Engineer: This site mixes greasy helix and strand surfaces with loops rich in acids and amides, so a binder has to cover hydrocarbon without stranding polar groups. The target is a transcriptional regulator from Pseudomonadota, possibly just one domain of it, and the binder is a 70-residue minibinder.

Target sequence: MKQTAIKLNEMKLVGITCRTNNNLEMDPSTAQIGATLQAYFGENLPATLVNRKNPGTTYCVYTDYESDVTGDYTYFVGEEITSLDTIPNGLVALTIPAQHYTKFTTKAGSMPMICISAWQKIWAMSPREVGGERNYVADFEIYDNRALDPQNTILDIYIGLKK

Starting binder: KFTEEEIKDIKNKQKKAFEDLIKDLAKEEGMTPDELYEKLEKGEDLDKETQLILEWFFVFFFYYINSRLF

Predicted starting complex, target first:
């Protein structure tokens, strides 16, 4: 994966969430992320969004960590918006503070494994390999027009860093 | 937004990707693609990893991509 150091300004997002952990996600009977994504897309919640900064570009965010990847976390799916003035019924706001990241860009690959394997590689990295110490404030993957071919998908994954 | 030709191309790639995924998972499960399809239709138990892969695929290939087209 290509790595790029980047600083992003504060981001305002609107979407839906669930509270989960990796143990729950390893069993289909307890997994929450799939159900959350199915609710978001299957109920056509993106069509209710207003003030969309990049319509259709979807953020999948891991945030509000209890500790690190071994504890509970909040999973969010939604889009970046320009203003929090109007939030559709049933959706919630997420504000990610300005912070430093390492941006990982995958090679083209097949979903879902290109996403799963990319995260697994990142989880195995030392702070030096990541490009800094992880802050566990917000980490996310982005789905844009490069994710429309399931056998030729490129993803950007952002890992939040301590200053 | 997408043209009609772009939508057709995206849907064809969706279909091909799903067919290829089923072939790979069926091979790993030691069955034919038709046998795997039949298990899915009947709601029969699959290996947990295979079931998670298929659930993620349906979200990203059928729900996400279709939401981008409509």
């Amino acid at each position: 994966m290509k790595q790029t150091a980047i600083k992003l300004n504060e981001m305002k997002l609107v979407g839906i969430t669930c509270r989960t952990n990796n143990n729950l996600e390893m069993d289909p009977s307890t997994a929450q992320i799939g159900a959350t994504l199915q609710a978001y897309f299957g109920e056509n919640l993106p069509a209710t969004l207003v003030n969309r900064k990049n319509p259709g570009t979807t953020y999948c965010v891991y945030t509000d960590y209890e500790s690190d990847v071994t504890g509970d976390y909040t999973y969010f799916v939604g889009e970046e918006i320009t203003s929090l003035d109007t939030i559709p019924n049933g959706l919630v706001a997420l504000t990610i503070p300005a912070q430093h990241y390492t941006k990982f860009t995958t090679k083209a690959g097949s979903m879902p494994m290109i996403c799963i394997s990319a995260w697994q590689k990142i989880w195995a990295m030392s702070p030096r390999e990541v490009g800094g110490e992880r802050n566990y404030v917000a980490d996310f993957e982005i789905y844009d027009n490069r994710a429309l071919d399931p056998q030729n998908t490129i993803l950007d994954i952002y890992i939040g860093l301590k200053k | 937004k997408f043209t009609e030709e772009e939508i057709k191309d995206i849907k064809n790639k969706q279909k091909k990707a799903f067919e290829d995924l089923i072939k790979d998972l069926a091979k790993e499960e030691g069955m034919t693609p038709d046998e795997l399809y039949e298990k899915l239709e009947k709601g029969e138990d699959l290996d947990k990893e295979t079931q998670l892969i298929l659930e993620w695929f349906f979200v990203f290939f059928f729900y996400y991509i279709n939401s981008r087209l409509f």

Analyst: All structures and outcomes here are computed, not measured, with each edit's effect inferred from a model of the complex. Each step is compared with the baseline, the best design so far.

Engineer: Binder S67, in helix 3, just grazes target F41. Is S67E expected to be affinity-enhancing or affinity-reducing?

Analyst: Expected to be reducing. The model cannot place this variant with confidence, so contacts offer no explanation, though a carboxylate may sit poorly beside an aromatic ring. S67 stays.

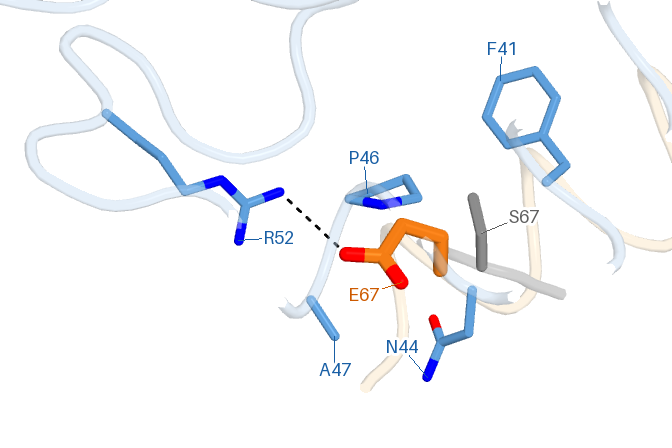
Edit S67E near target F41, N44 and P46, with the old side chain gray, the new one orange and target residues blue. These views use one predicted model apiece and draw its polar contacts as dashes; the text goes by what most predictions agree on, which may be fewer bonds.

Engineer: Next door, binder R68 lies against target G56 and L148 and hydrogen-bonds to N145. Does binding get worse or better with R68S?

Analyst: Much worse, the prediction says, and no reliable pose emerges. Serine is presumably too short to replace either arginine's packing or its hydrogen bond. R68 stays.

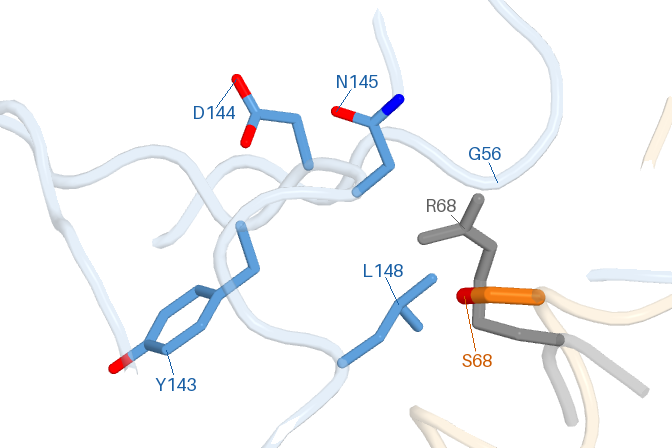
Edit R68S with target G56, N145 and L148.

Engineer: Binder Y63, also in helix 3, rests on target Q38, F41 and G42. How does Y63G alter recognition of the target?

Analyst: Predicted recognition improves, and Y63G enters the baseline. Glycine only brushes target F41, but other contacts shift: binder W56 trades target I33 for M111, binder F57 reaches target P150, and binder Y64 reaches target T58. Glycine usually costs helix stability, so I infer that removing the ring lets the helix settle more favorably.

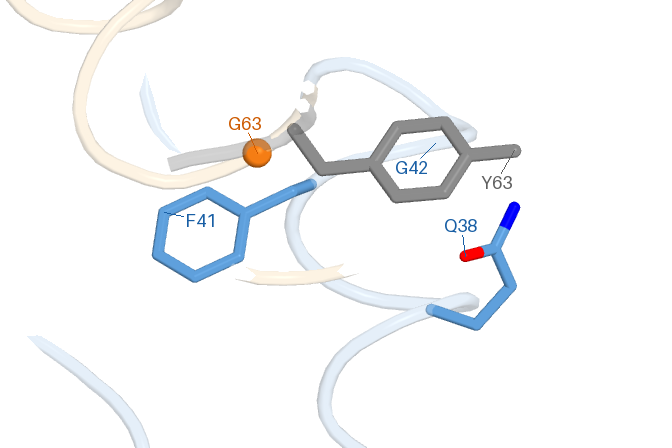
Edit Y63G with target Q38, F41 and G42.

Engineer: In helix 1, binder K16 makes only glancing contact with target Q151. Would K16R be expected to raise or lower affinity?

Analyst: Expected to do neither. Arginine keeps the charge and the same marginal contact, apparently adding nothing. The baseline keeps K16.

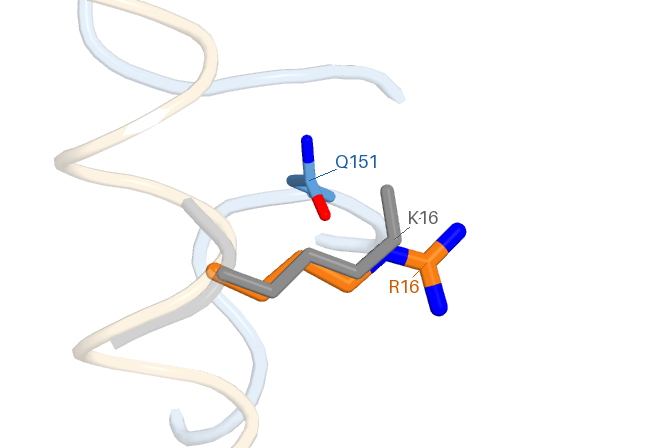
Edit K16R with target Q151.

Engineer: Binder E29, in the same helix, has no lasting contact with the target. Is binding worse or better with E29Q?

Analyst: Most likely neither, by the prediction. Glutamine finds no partner either, so this charge seems to matter little. E29 stays.

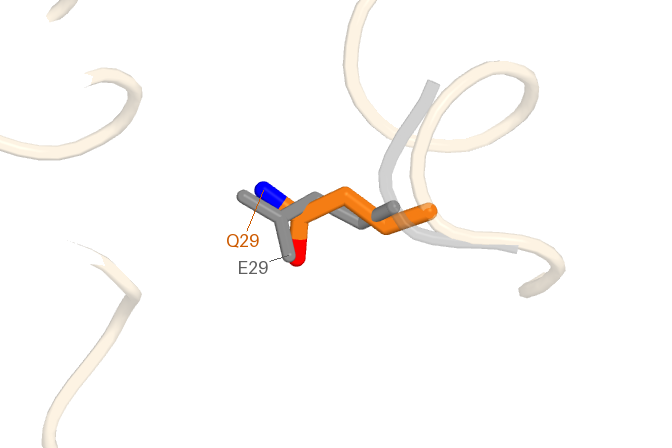
Edit E29Q, with no target residue near enough to be drawn.

Engineer: Binder Y64, in helix 3, packs against target F41, T58, Y143 and A147, and hydrogen-bonds to the backbone of Y143 and D144. What does Y64N do to recognition?

Analyst: Modelled recognition worsens. Asparagine keeps target F41 and hydrogen-bonds to T58, while binder R68 picks up target G56, T57 and D144. Those additions apparently cannot make up for the lost ring and backbone bonds. Y64 stays.

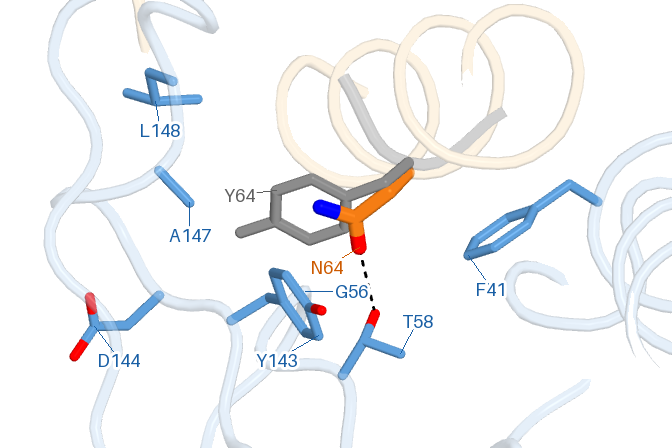
Edit Y64N with target F41, T58, Y143 and D144.

Engineer: Binder F2, in the loop at the start of the chain, leans on target L148. Should we expect F2R to enhance or reduce affinity?

Analyst: Expected to reduce it sharply. Arginine hydrogen-bonds to target N145 but gives up L148, which suggests that covering the leucine is worth more than the polar link. F2 stays.

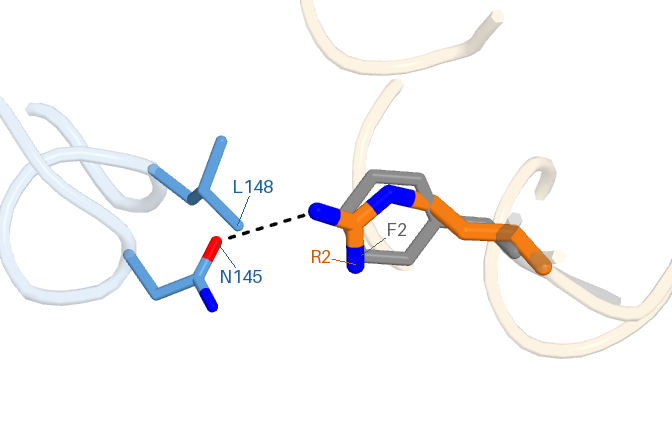
Edit F2R with target N145 and L148.

Engineer: Back to binder Y64, with its ring among target F41, T58, Y143 and A147 and its bonds to the backbone. Does Y64E make binding worse or better?

Analyst: Far worse in the prediction, with no trustworthy placement. Glutamate lacks the ring, cannot donate a hydrogen bond when charged, and would bring a negative charge near target D144. Any of these could contribute. Y64 stays.

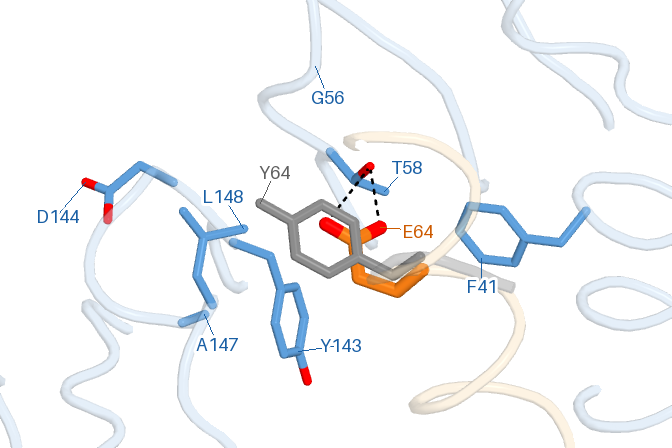
Edit Y64E with target F41, Y143, D144 and A147.

Engineer: How does F2N, replacing the binder ring on target L148, change recognition?

Analyst: Predicted recognition worsens greatly, and the pose becomes uncertain. A small amide is probably a poor cover for leucine. F2 stays.

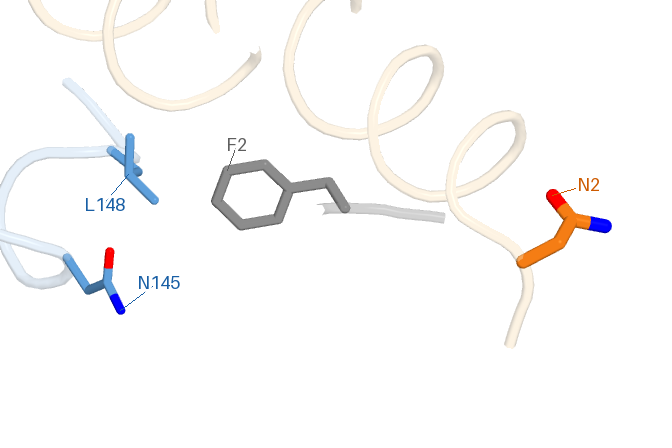
Edit F2N, laid onto the earlier design's pose, with target N145 and L148.

Engineer: Binder F58 is in helix 3 but makes no consistent target contact. Is F58W expected to strengthen or weaken binding?

Analyst: Expected to do neither. The larger ring also fails to engage the target, so the extra surface seems to go unused. F58 stays.

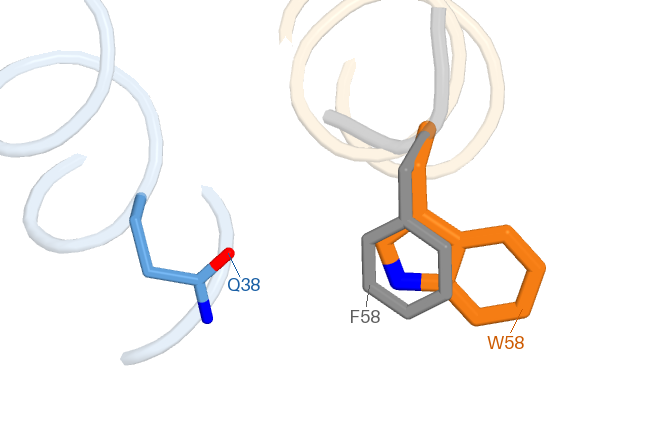
Edit F58W with target Q38.

Engineer: Binder W56, in that helix too, sits against target M111 and P112. Worse or better binding with W56F?

Analyst: Better, the model predicts, and W56F joins the baseline. Phenylalanine keeps both partners and adds target L37. Binder L21 also gains target P112, binder F60 gains target C60, and binder F61 gains target Y143. The smaller ring plausibly fits this hydrophobic patch better and lets its neighbors close in.

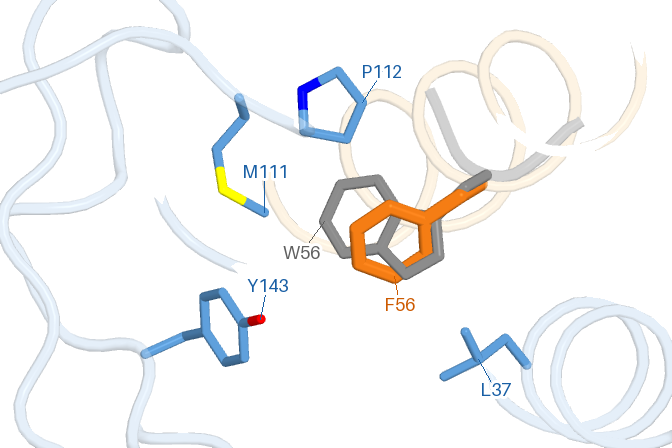
Edit W56F with target L37, M111 and P112.

Engineer: Binder F61, along the same helix, now touches target M111, Y143 and P150. How does F61A affect recognition?

Analyst: Predicted recognition improves greatly, so F61A is carried forward. Alanine keeps only target P150. Binder F60 gains target M111 and binder F56 gains target I33, while binder F56 and F57 lose M111 and binder L21 loses P112. The contacts alone don't explain so large a gain. Perhaps the ring crowded the interface, and a helix-friendly methyl group relieves that.

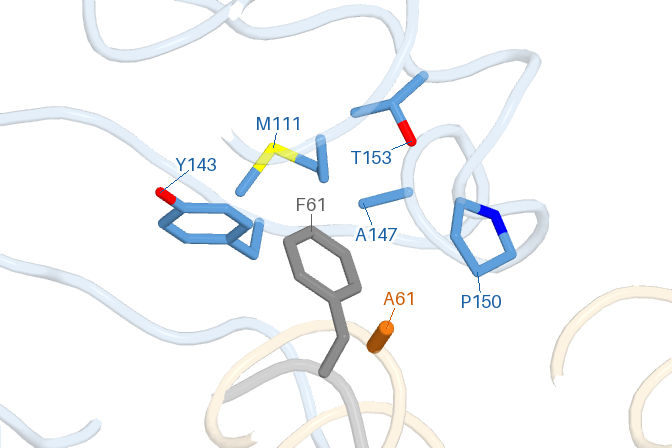
Edit F61A with target M111, Y143 and P150.

Engineer: Binder V59, in helix 3, meets target L37 and Q38. Is V59L expected to enhance affinity or reduce it?

Analyst: Expected to do neither. Leucine holds both contacts and adds target G34, so there seems to be room here but little reward for filling it. V59 stays.

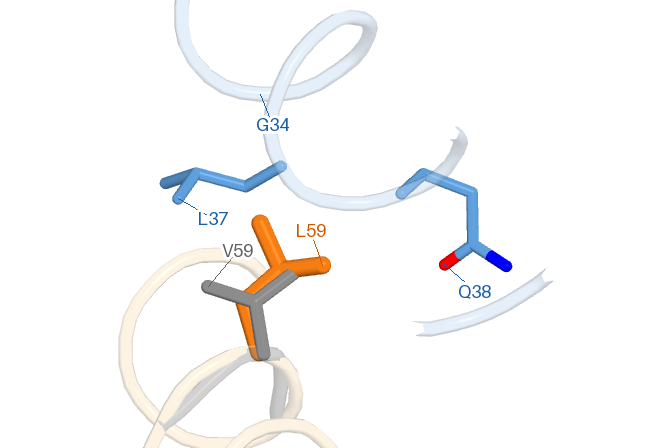
Edit V59L with target G34, L37 and Q38.

Engineer: F2I puts a branched hydrocarbon where the binder's ring meets target L148. Does binding get worse or better?

Analyst: Much worse, as modelled. Isoleucine holds no stable contact with the target. Taken with arginine and asparagine, this suggests that the position needs phenylalanine's reach or flat shape as well as its hydrophobicity. F2 stays.

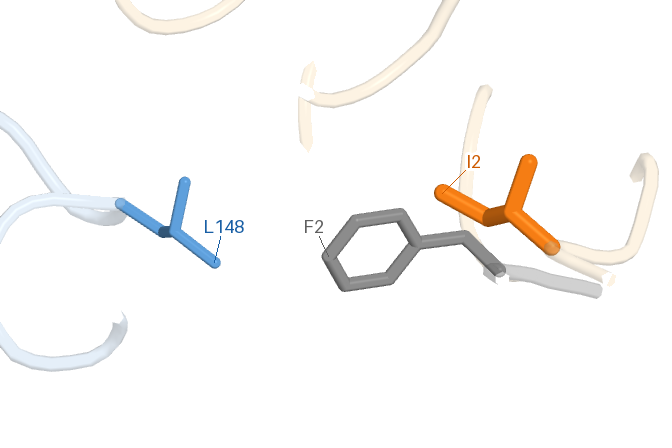
Edit F2I with target L148.

Engineer: Binder K16 still only skims target Q151. On the present baseline, how does K16R alter recognition?

Analyst: Predicted recognition is essentially unchanged. Arginine again just skims that glutamine, so the edits in helix 3 seem to have opened no new role for it. K16 stays.

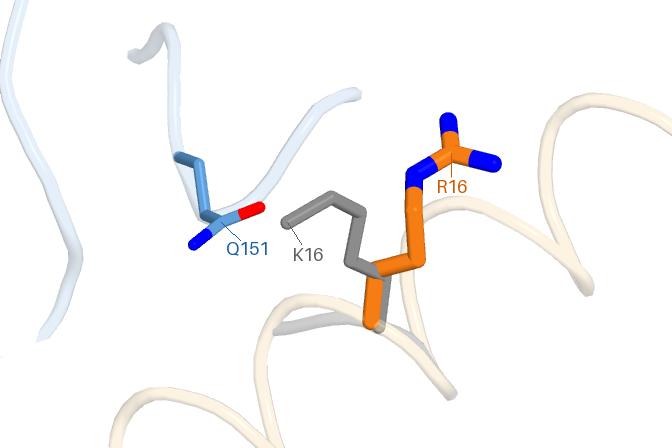
Edit K16R on the updated baseline, with target Q151.

Engineer: Binder Y64 still packs with target F41, T58, Y143 and A147 and bonds to the backbone. Is Y64V expected to raise or lower affinity?

Analyst: Expected to lower it. Valine keeps target F41 and Y143 but loses the other partners and the hydrogen bonds. Binder F56 shifts from target I33 to M111, C115 and I116, and binder F60 loses target L37 and C60. Like asparagine and glutamate, valine presumably cannot both fill the space and reach the backbone. Y64 stays.

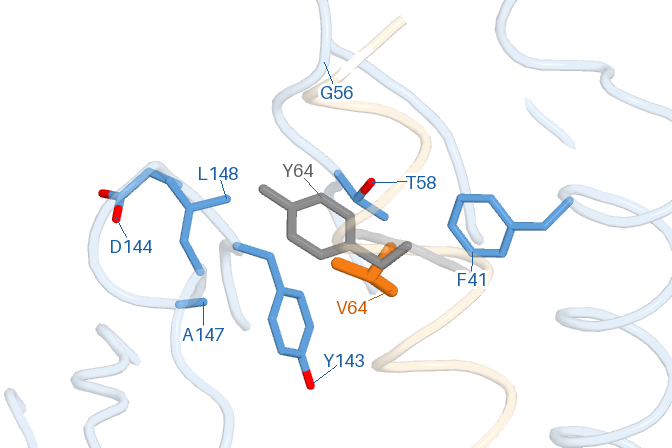
Edit Y64V with target F41, T58, Y143 and A147.

Engineer: K16L removes the charge from the binder side chain that brushes target Q151. Is binding worse or better?

Analyst: Most likely neither, according to the model. Leucine makes the same faint contact as lysine and arginine, suggesting that the position is too peripheral for charge to count. K16 stays.

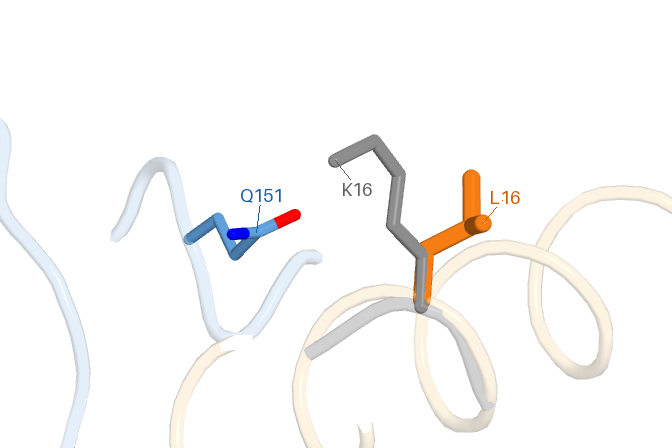
Edit K16L with target Q151.

Engineer: Which design comes out best overall?

Analyst: The one carrying Y63G, W56F and F61A. It is predicted to bind far better than the start, with a confidently modelled interface.

Final binder: KFTEEEIKDIKNKQKKAFEDLIKDLAKEEGMTPDELYEKLEKGEDLDKETQLILEFFFVFAFGYINSRLF

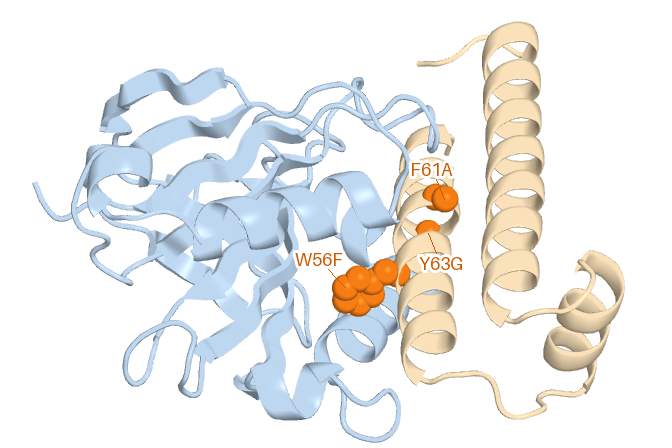
The whole final complex, with the target pale blue, the binder pale orange and the side chains that differ from the start as orange spheres.

Engineer: So what does this target want from a binder?

Analyst: The predictions favor keeping binder Y64, with its ring against target F41 and Y143 and its hydrogen bonds to the backbone. They also favor binder R68, long enough to reach target G56, N145 and L148, and binder F2 to cover that same leucine.

Along helix 3 they favor less bulk at particular spots: phenylalanine at binder 56 against target I33 and P112, alanine at 61 against target P150, and glycine at 63. Binder F60 lies in the hydrophobic center, on target L37, C60, M111 and Y143. Toward the edges, binder K48 forms a salt bridge with target D27, and binder D20 hydrogen-bonds to target Q151. No step tests those three binder residues, so their importance is inferred from contacts alone.

The edits tried at binder 16, 29, 58 and 59 make little predicted difference. The predictions argue against glutamate at binder 64 or 67, serine at 68, losing the rings at 2 and 64, and restoring the bulkier rings at 56, 61 and 63.